The target is a bacterial type II toxin-antitoxin system RelE/ParE family toxin.

Target sequence: MSLRIEWTPAAERDIRSLDRVTRERIRQAVSRFAASGYGDVTRLQGYAREWRLRVGQWRVRFTLLADAQTLVVLRILPRGQAYRT

Starting binder sequence: SELEEIKQDLLAFSIKLNRYGVNMNNYIIEVEEDKKGKFKVKVVDKKDKSKVYFEVPYSKKNGSKRKIGLLLFKLNKLSIKKGKKIVKKILKQ

Here is the predicted structure of the unmutated complex.
Amino acid sequence: MSLRIEWTPAAERDIRSLDRVTRERIRQAVSRFAASGYGDVTRLQGYAREWRLRVGQWRVRFTLLADAQTLVVLRILPRGQAYRT
Amino acid sequence: SELEEIKQDLLAFSIKLNRYGVNMNNYIIEVEEDKKGKFKVKVVDKKDKSKVYFEVPYSKKNGSKRKIGLLLFKLNKLSIKKGKKIVKKILKQ
Repeated sequence: MSLRIEWTPAAERDIRSLDRVTRERIRQAVSRFAASGYGDVTRLQGYAREWRLRVGQWRVRFTLLADAQTLVVLRILPRGQAYRT
Repeated sequence: SELEEIKQDLLAFSIKLNRYGVNMNNYIIEVEEDKKGKFKVKVVDKKDKSKVYFEVPYSKKNGSKRKIGLLLFKLNKLSIKKGKKIVKKILKQ
């Protein structure tokens, strides 16, 4: 089973701010998790609907829309900044 | 809602199982809540929803995900002994 991937405007802004190599690394990691379940994914404490995928020093925050079989990328933040507004 | 949380949690769990050979392309995981507020998980055929492969009561407290994971390994004709180790590892994450 392969999930559809959607990106919020915030996630699009986050990934655009990264260099090309880092952008590709993160895109591939998200795609690989959505397709095969590979990746360092944990549920965020205190958040009923959010997970985190670790990609090197970066954290991809995402939620799942189970009925739509969709992974929604919310933010891409460096280690230690995942909870900043 | 608790129903939506269970659906999301089971989706995340099934995706993690995919890396170990559990292929969910042919199945749908359905979650139902009865009038008493008890949950039930059914795994049905994607092309013929009248075909139910298994149905188990669901609760976060009774190891329901472990039972579901092992049944999914069995459905995919994968080693149950290896499945026990893998499911235990995934549930610690």

All structures and binding effects described here are computed, and none has been measured.

## Candidate 1: K7R and Q8E

K7R and Q8E change neighboring residues in the binder's first helix. The starting design has no reliable placement on the target, so neither old residue has contacts to assign. The pair is computed to be unfavorable and is dropped. The placement remains uncertain, leaving no structural explanation.

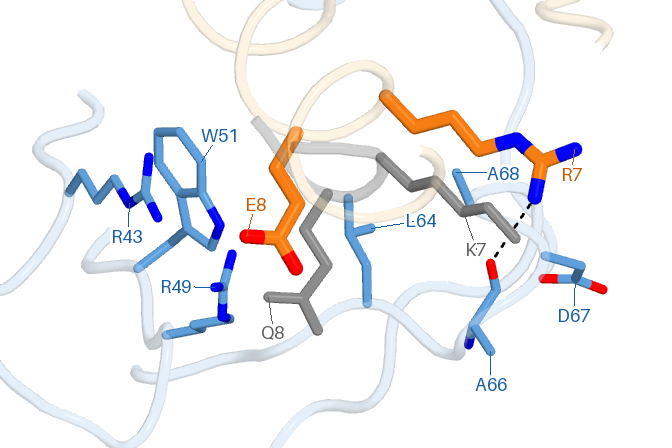
Q8E and K7R, with old side chains in gray, new ones in orange, and target residues including R49, W51, L64 and D67 in blue. Here and below, any dashes link polar atoms that lie close in one sampled model; some don't hold up in repeat predictions, and the text doesn't count them.

## Candidate 2: K16E

K16E reverses a charge in the first helix, at a lysine with no assignable contacts. It is predicted to be harmless but no improvement, so the starting sequence remains the working design. The glutamate only grazes target W51, probably too lightly to matter.

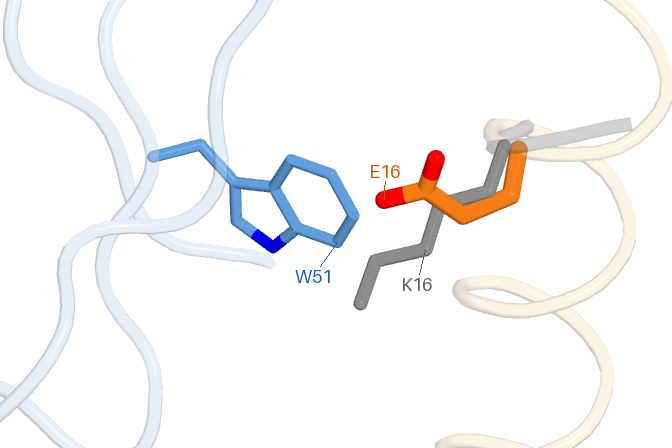
K16E near target W51, with the old binder superimposed on the new pose.

## Candidate 3: N25Y and Q93D

N25Y puts an aromatic ring in a binder loop, and Q93D makes the last residue acidic. Neither original residue has a known partner on the target. Together the mutations are predicted to be harmful, and neither is kept. The binder still finds no dependable position, so the cause is unclear.

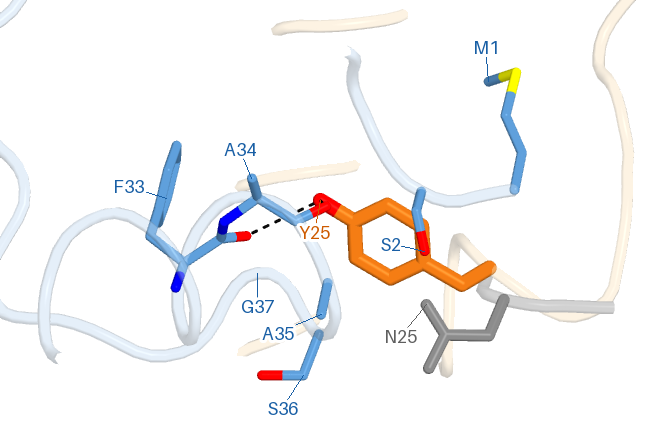
N25Y with target M1, S2 and F33 through G37, the old binder overlaid on the new pose.

## Candidate 4: I28T

I28T puts a smaller, polar residue in the binder's first strand, replacing an isoleucine with no established target contacts. The modelled interface improves, and I28T enters the working design. The binder now has a defined pose, with its first helix against the target. T28 itself makes no consistent contact with the target, so its effect may be indirect, perhaps through the binder's own fold.

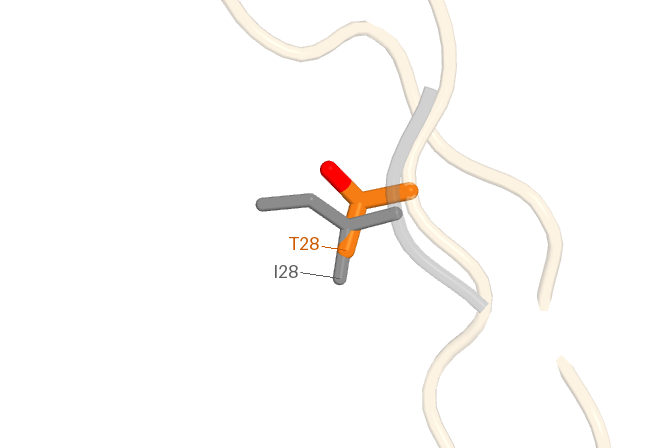
I28T, with no target residue near enough to be drawn.

## Candidate 5: R19K

R19K exchanges one positive side chain for another in the first helix. The arginine lies against target G37 and Y38, shares a backbone-to-backbone hydrogen bond with target S36, and hydrogen bonds to the backbone of target G39. The mutation is computed to be strongly unfavorable and is set aside. With lysine, the binder loses its defined pose. Arginine offers more hydrogen bond donors, and the link to G39 may be important to this particular working design.

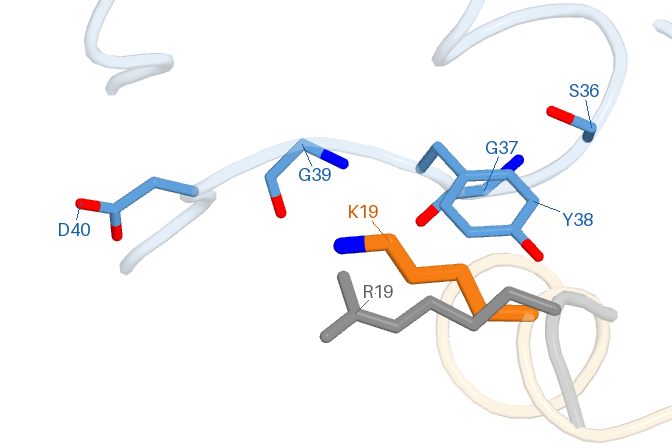
R19K beside target S36 through D40, with the variant superimposed on the earlier pose.

## Candidate 6: K7Y

K7Y replaces a first-helix lysine that forms a salt bridge with target D67. The modelled interface deteriorates sharply, and the working design keeps K7. The variant cannot be placed reliably. Uncharged tyrosine cannot form the salt bridge, which suggests that this charge pair helps hold the helix in position.

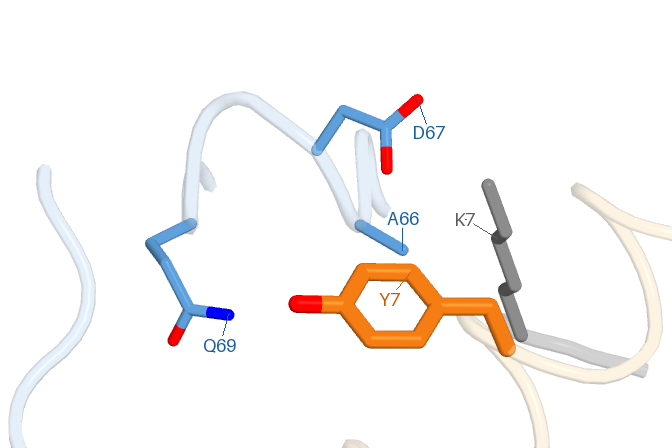
K7Y with target A66, D67 and Q69, the variant overlaid on the earlier pose.

## Candidate 7: S14L and M24P

S14L enlarges a first-helix serine that just brushes target M1, while M24P replaces a loop methionine resting against that same residue. The combination is predicted to be harmful and is discarded. Both new side chains lie against target M1, so the contacts do not explain the loss. Proline may constrain the loop awkwardly, but the two effects cannot be separated.

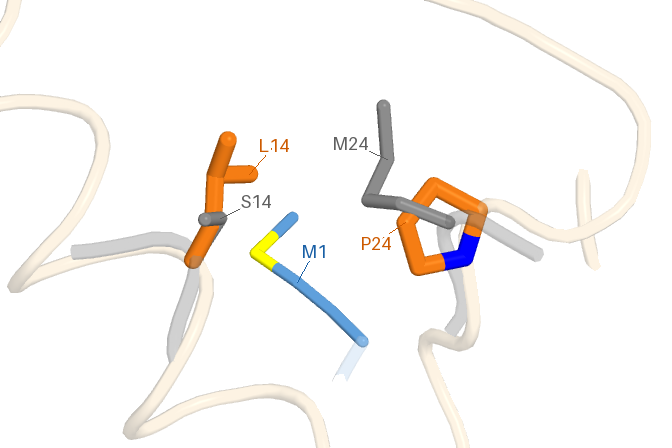
M24P and S14L around target M1.

## Candidate 8: A12M and R19K

A12M lengthens a first-helix alanine that touches target W51. It comes with R19K, at the arginine that contacts target S36 through G39. The modelled interface improves greatly, and both mutations join the working design.

M12 reaches a hydrophobic patch formed by target F33, V41, W51, F62 and L64. K19 keeps the backbone bond to target S36 and the packing with G37 and Y38, but lacks the bond to G39. Since R19K alone is strongly unfavorable in candidate 5, the gain points to A12M. Its flexible, nonpolar chain probably fills space that alanine leaves empty, anchoring the helix well enough to tolerate the lysine.

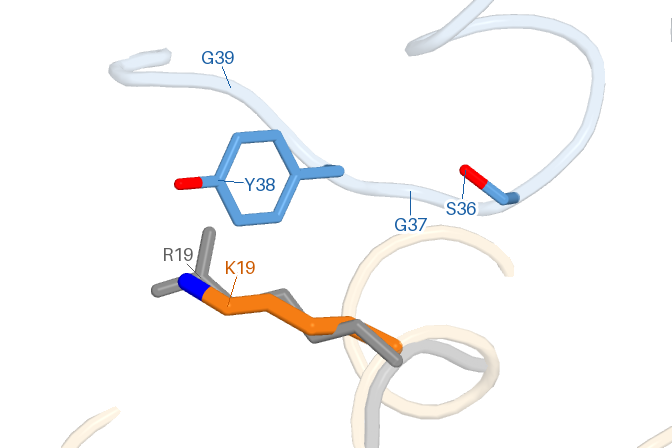
R19K alongside target S36, G37, Y38 and G39.

## Candidate 9: K16F

K16F replaces a lysine that now lies against target V41 and hydrogen bonds to its backbone. This is computed to be unfavorable, so K16 stays. Phenylalanine still touches V41, but the hydrogen bond is gone. Binder M12 also loses contact with V41, and binder N18 loses its links to target A35 and S36. In this pose, lysine seems useful because it combines a nonpolar stem with a polar tip. The tolerance of K16E in candidate 2 comes from a design without a settled pose.

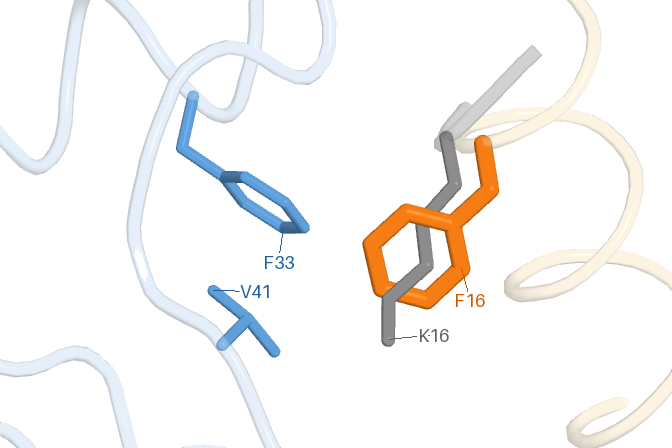
K16F next to target F33 and V41.

## Candidate 10: K82E

K82E reverses a charge in the binder's third helix, where the lysine has no persistent target contact. The modelled interface holds about level, and the mutation is not adopted. Glutamate does not engage the target either, which likely explains the neutral result, although binder Q8 loses its packing against target L64.

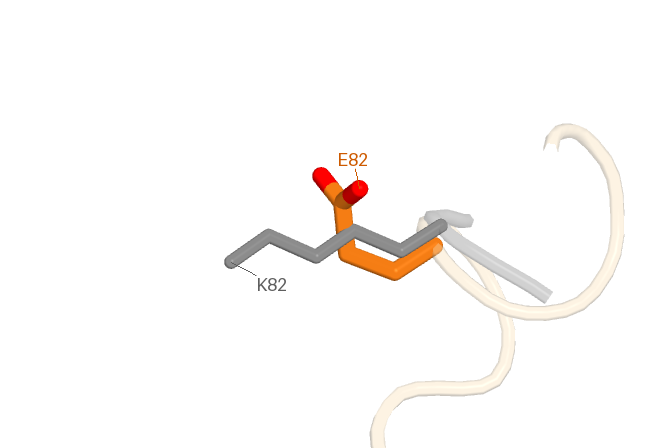
K82E, with no target residue within drawing range.

## Candidate 11: M12E

M12E puts a negative charge in place of the methionine nestled among target F33, V41, W51, F62 and L64. It is predicted to be very harmful and is rejected.

The glutamate forms a salt bridge with target R43 and keeps only W51 from the hydrophobic patch. The pose shifts, bringing binder L11 against target M1 and A68 and binder I15 against W51, while binder K7 loses its salt bridge to target D67. The new charge pair apparently cannot make up for the lost nonpolar packing.

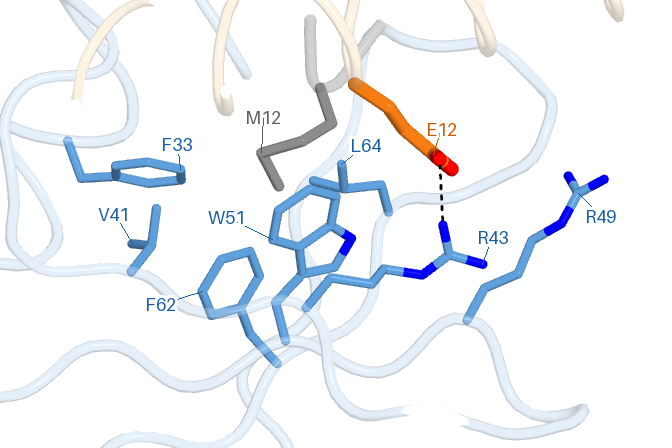
M12E among target F33, V41, R43, W51, F62 and L64.

## Candidate 12: Q8S

Q8S shortens a first-helix glutamine that lies against target R49, W51 and L64 and hydrogen bonds to target T63 and the L64 backbone. The change is computed to be favorable and is carried into the working design.

Serine keeps only the bond to the L64 backbone, but other residues gain. Binder E4 forms a salt bridge with target R49 and no longer sits close to the like-charged target D67. Binder E5 meets target A48, and binder K16 meets target F33, although the backbone of binder S1 loses a hydrogen bond to R49. A small polar side chain may let the whole helix settle better.

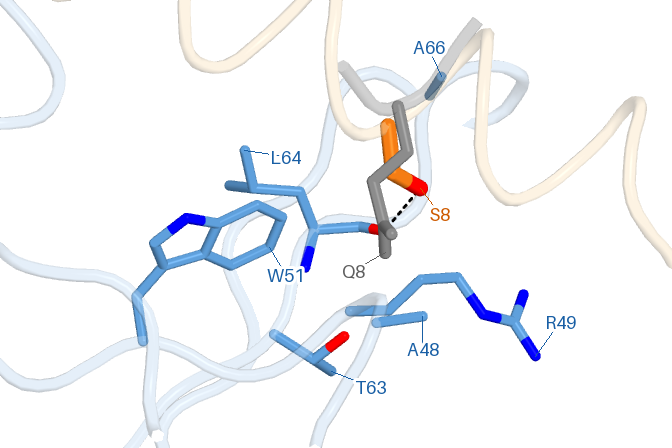
Q8S with target A48, R49, W51, T63 and L64.

## Candidate 13: S8V and M12Y

S8V replaces the serine bonded to the backbone of target L64, and M12Y replaces the methionine in the target's hydrophobic patch. With this pair the modelled interface deteriorates, and the working design is unchanged.

V8 touches target R49 and W51 but lacks the hydrogen bond. Y12 reaches target F33, V41, W51 and L64 but misses F62. Binder E5 also parts from target A48 and R49, and binder K16 from F33. The branched valine, the rigid ring or both could be disturbing how the helix sits.

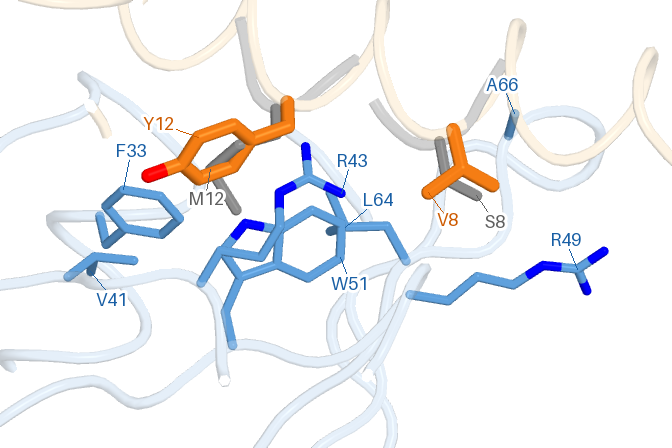
M12Y and S8V with target residues including F33, V41, R49, W51 and L64.

## Candidate 14: L11G and N25D

L11G removes a first-helix side chain that rests on target L3, L64 and A66. N25D alters a loop residue hydrogen bonded to the backbone of target M1. The pair is computed to be highly unfavorable and is not retained.

D25 preserves that bond, whereas G11 only skims target L64 and A68. Binder K7 loses its salt bridge to target D67, and binder M12 loses target V41. Lost packing and glycine's poor helix propensity are plausible causes, though N25D may contribute.

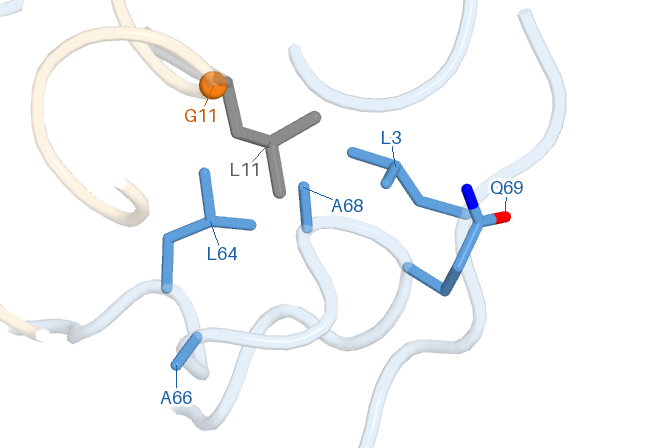
L11G facing target L3, L64, A66, A68 and Q69.

## Candidate 15: L11Q

L11Q swaps the same leucine, with its contacts to target L3, L64 and A66, for a polar residue of similar size. The modelled interface deteriorates severely, so L11 stays. Glutamine touches target L64 and A68 but not L3 or A66. Binder S8 gains a hydrogen bond to target W51, yet the salt bridges from binder E4 and K7 to target R49 and D67 both disappear. This single mutation suggests that position 11 needs nonpolar character, with bulk alone being insufficient.

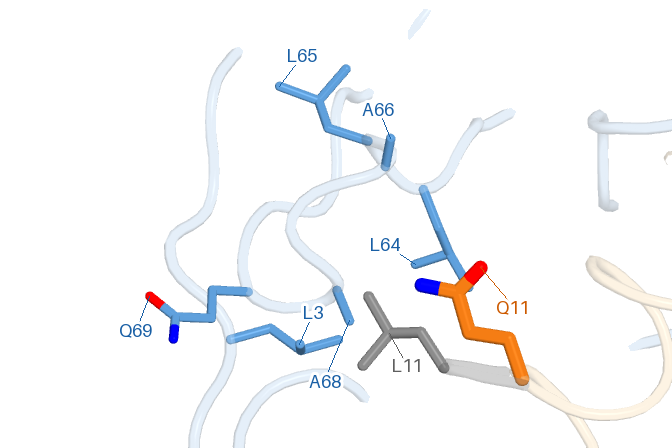
L11Q near target residues including L3, L64, A66 and A68.

## Candidate 16: N18E

N18E lengthens and charges a first-helix residue that hydrogen bonds to the backbone of target A35 and leans on target S36. The mutation is predicted to be very harmful and is left out. Glutamate instead contacts target M1 and bonds to its backbone, while binder I15 loses target L64 and binder K16 loses target F33. Asparagine's amide can donate a hydrogen bond to a backbone carbonyl and a carboxylate cannot, which may explain the change of partners.

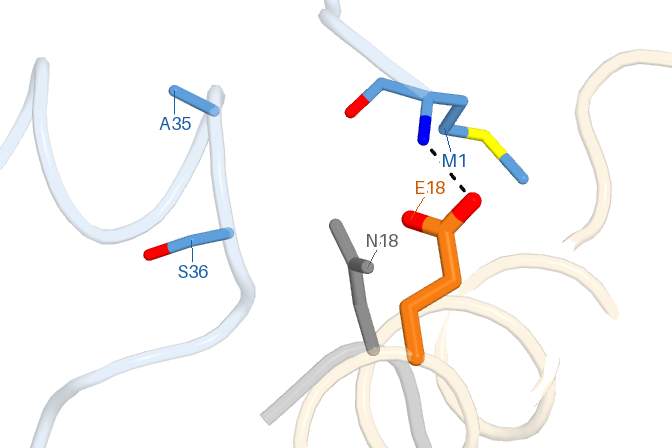
N18E with target M1, A35 and S36.

## The resulting design

The best design is candidate 12, which carries Q8S, A12M, R19K and I28T. It is computed to be far more favorable than the start, and its interface is predicted with confidence.

Final binder sequence: SELEEIKSDLLMFSIKLNKYGVNMNNYTIEVEEDKKGKFKVKVVDKKDKSKVYFEVPYSKKNGSKRKIGLLLFKLNKLSIKKGKKIVKKILKQ

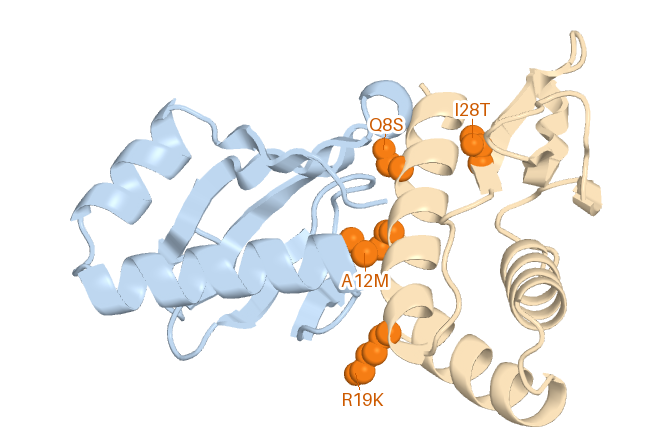
The whole final complex, with the target in pale blue, the binder in pale orange and the side chains that differ from the start as orange spheres.

## What this target wants from a binder

The predictions favor a helix that lays nonpolar side chains across target L3, F33, V41, W51, F62 and L64. Binder L11, M12 and I15 form this core. Leucine at 11 and flexible methionine at 12 are supported by mutations, while the case for I15 rests on its contacts alone.

Around the core, the models favor hydrogen bonds to the target's backbone: a small serine at binder position 8 for L64, lysine at 16 for V41, and asparagine at 18 for A35. Binder positions 19 and 25 add bonds to target S36 and M1, with lysine at 19 tolerated only alongside M12 in these comparisons. Binder E4, K7 and D9 supply opposite charges for target R49, D67 and R43, respectively. Away from the interface, threonine is preferred to isoleucine at binder position 28.

The predictions argue against a negative charge at binder position 12 or 18, a polar replacement for L11, and aromatic rings in place of K7 or K16. They favor preserving the seating of the whole helix over gaining a contact at any one residue.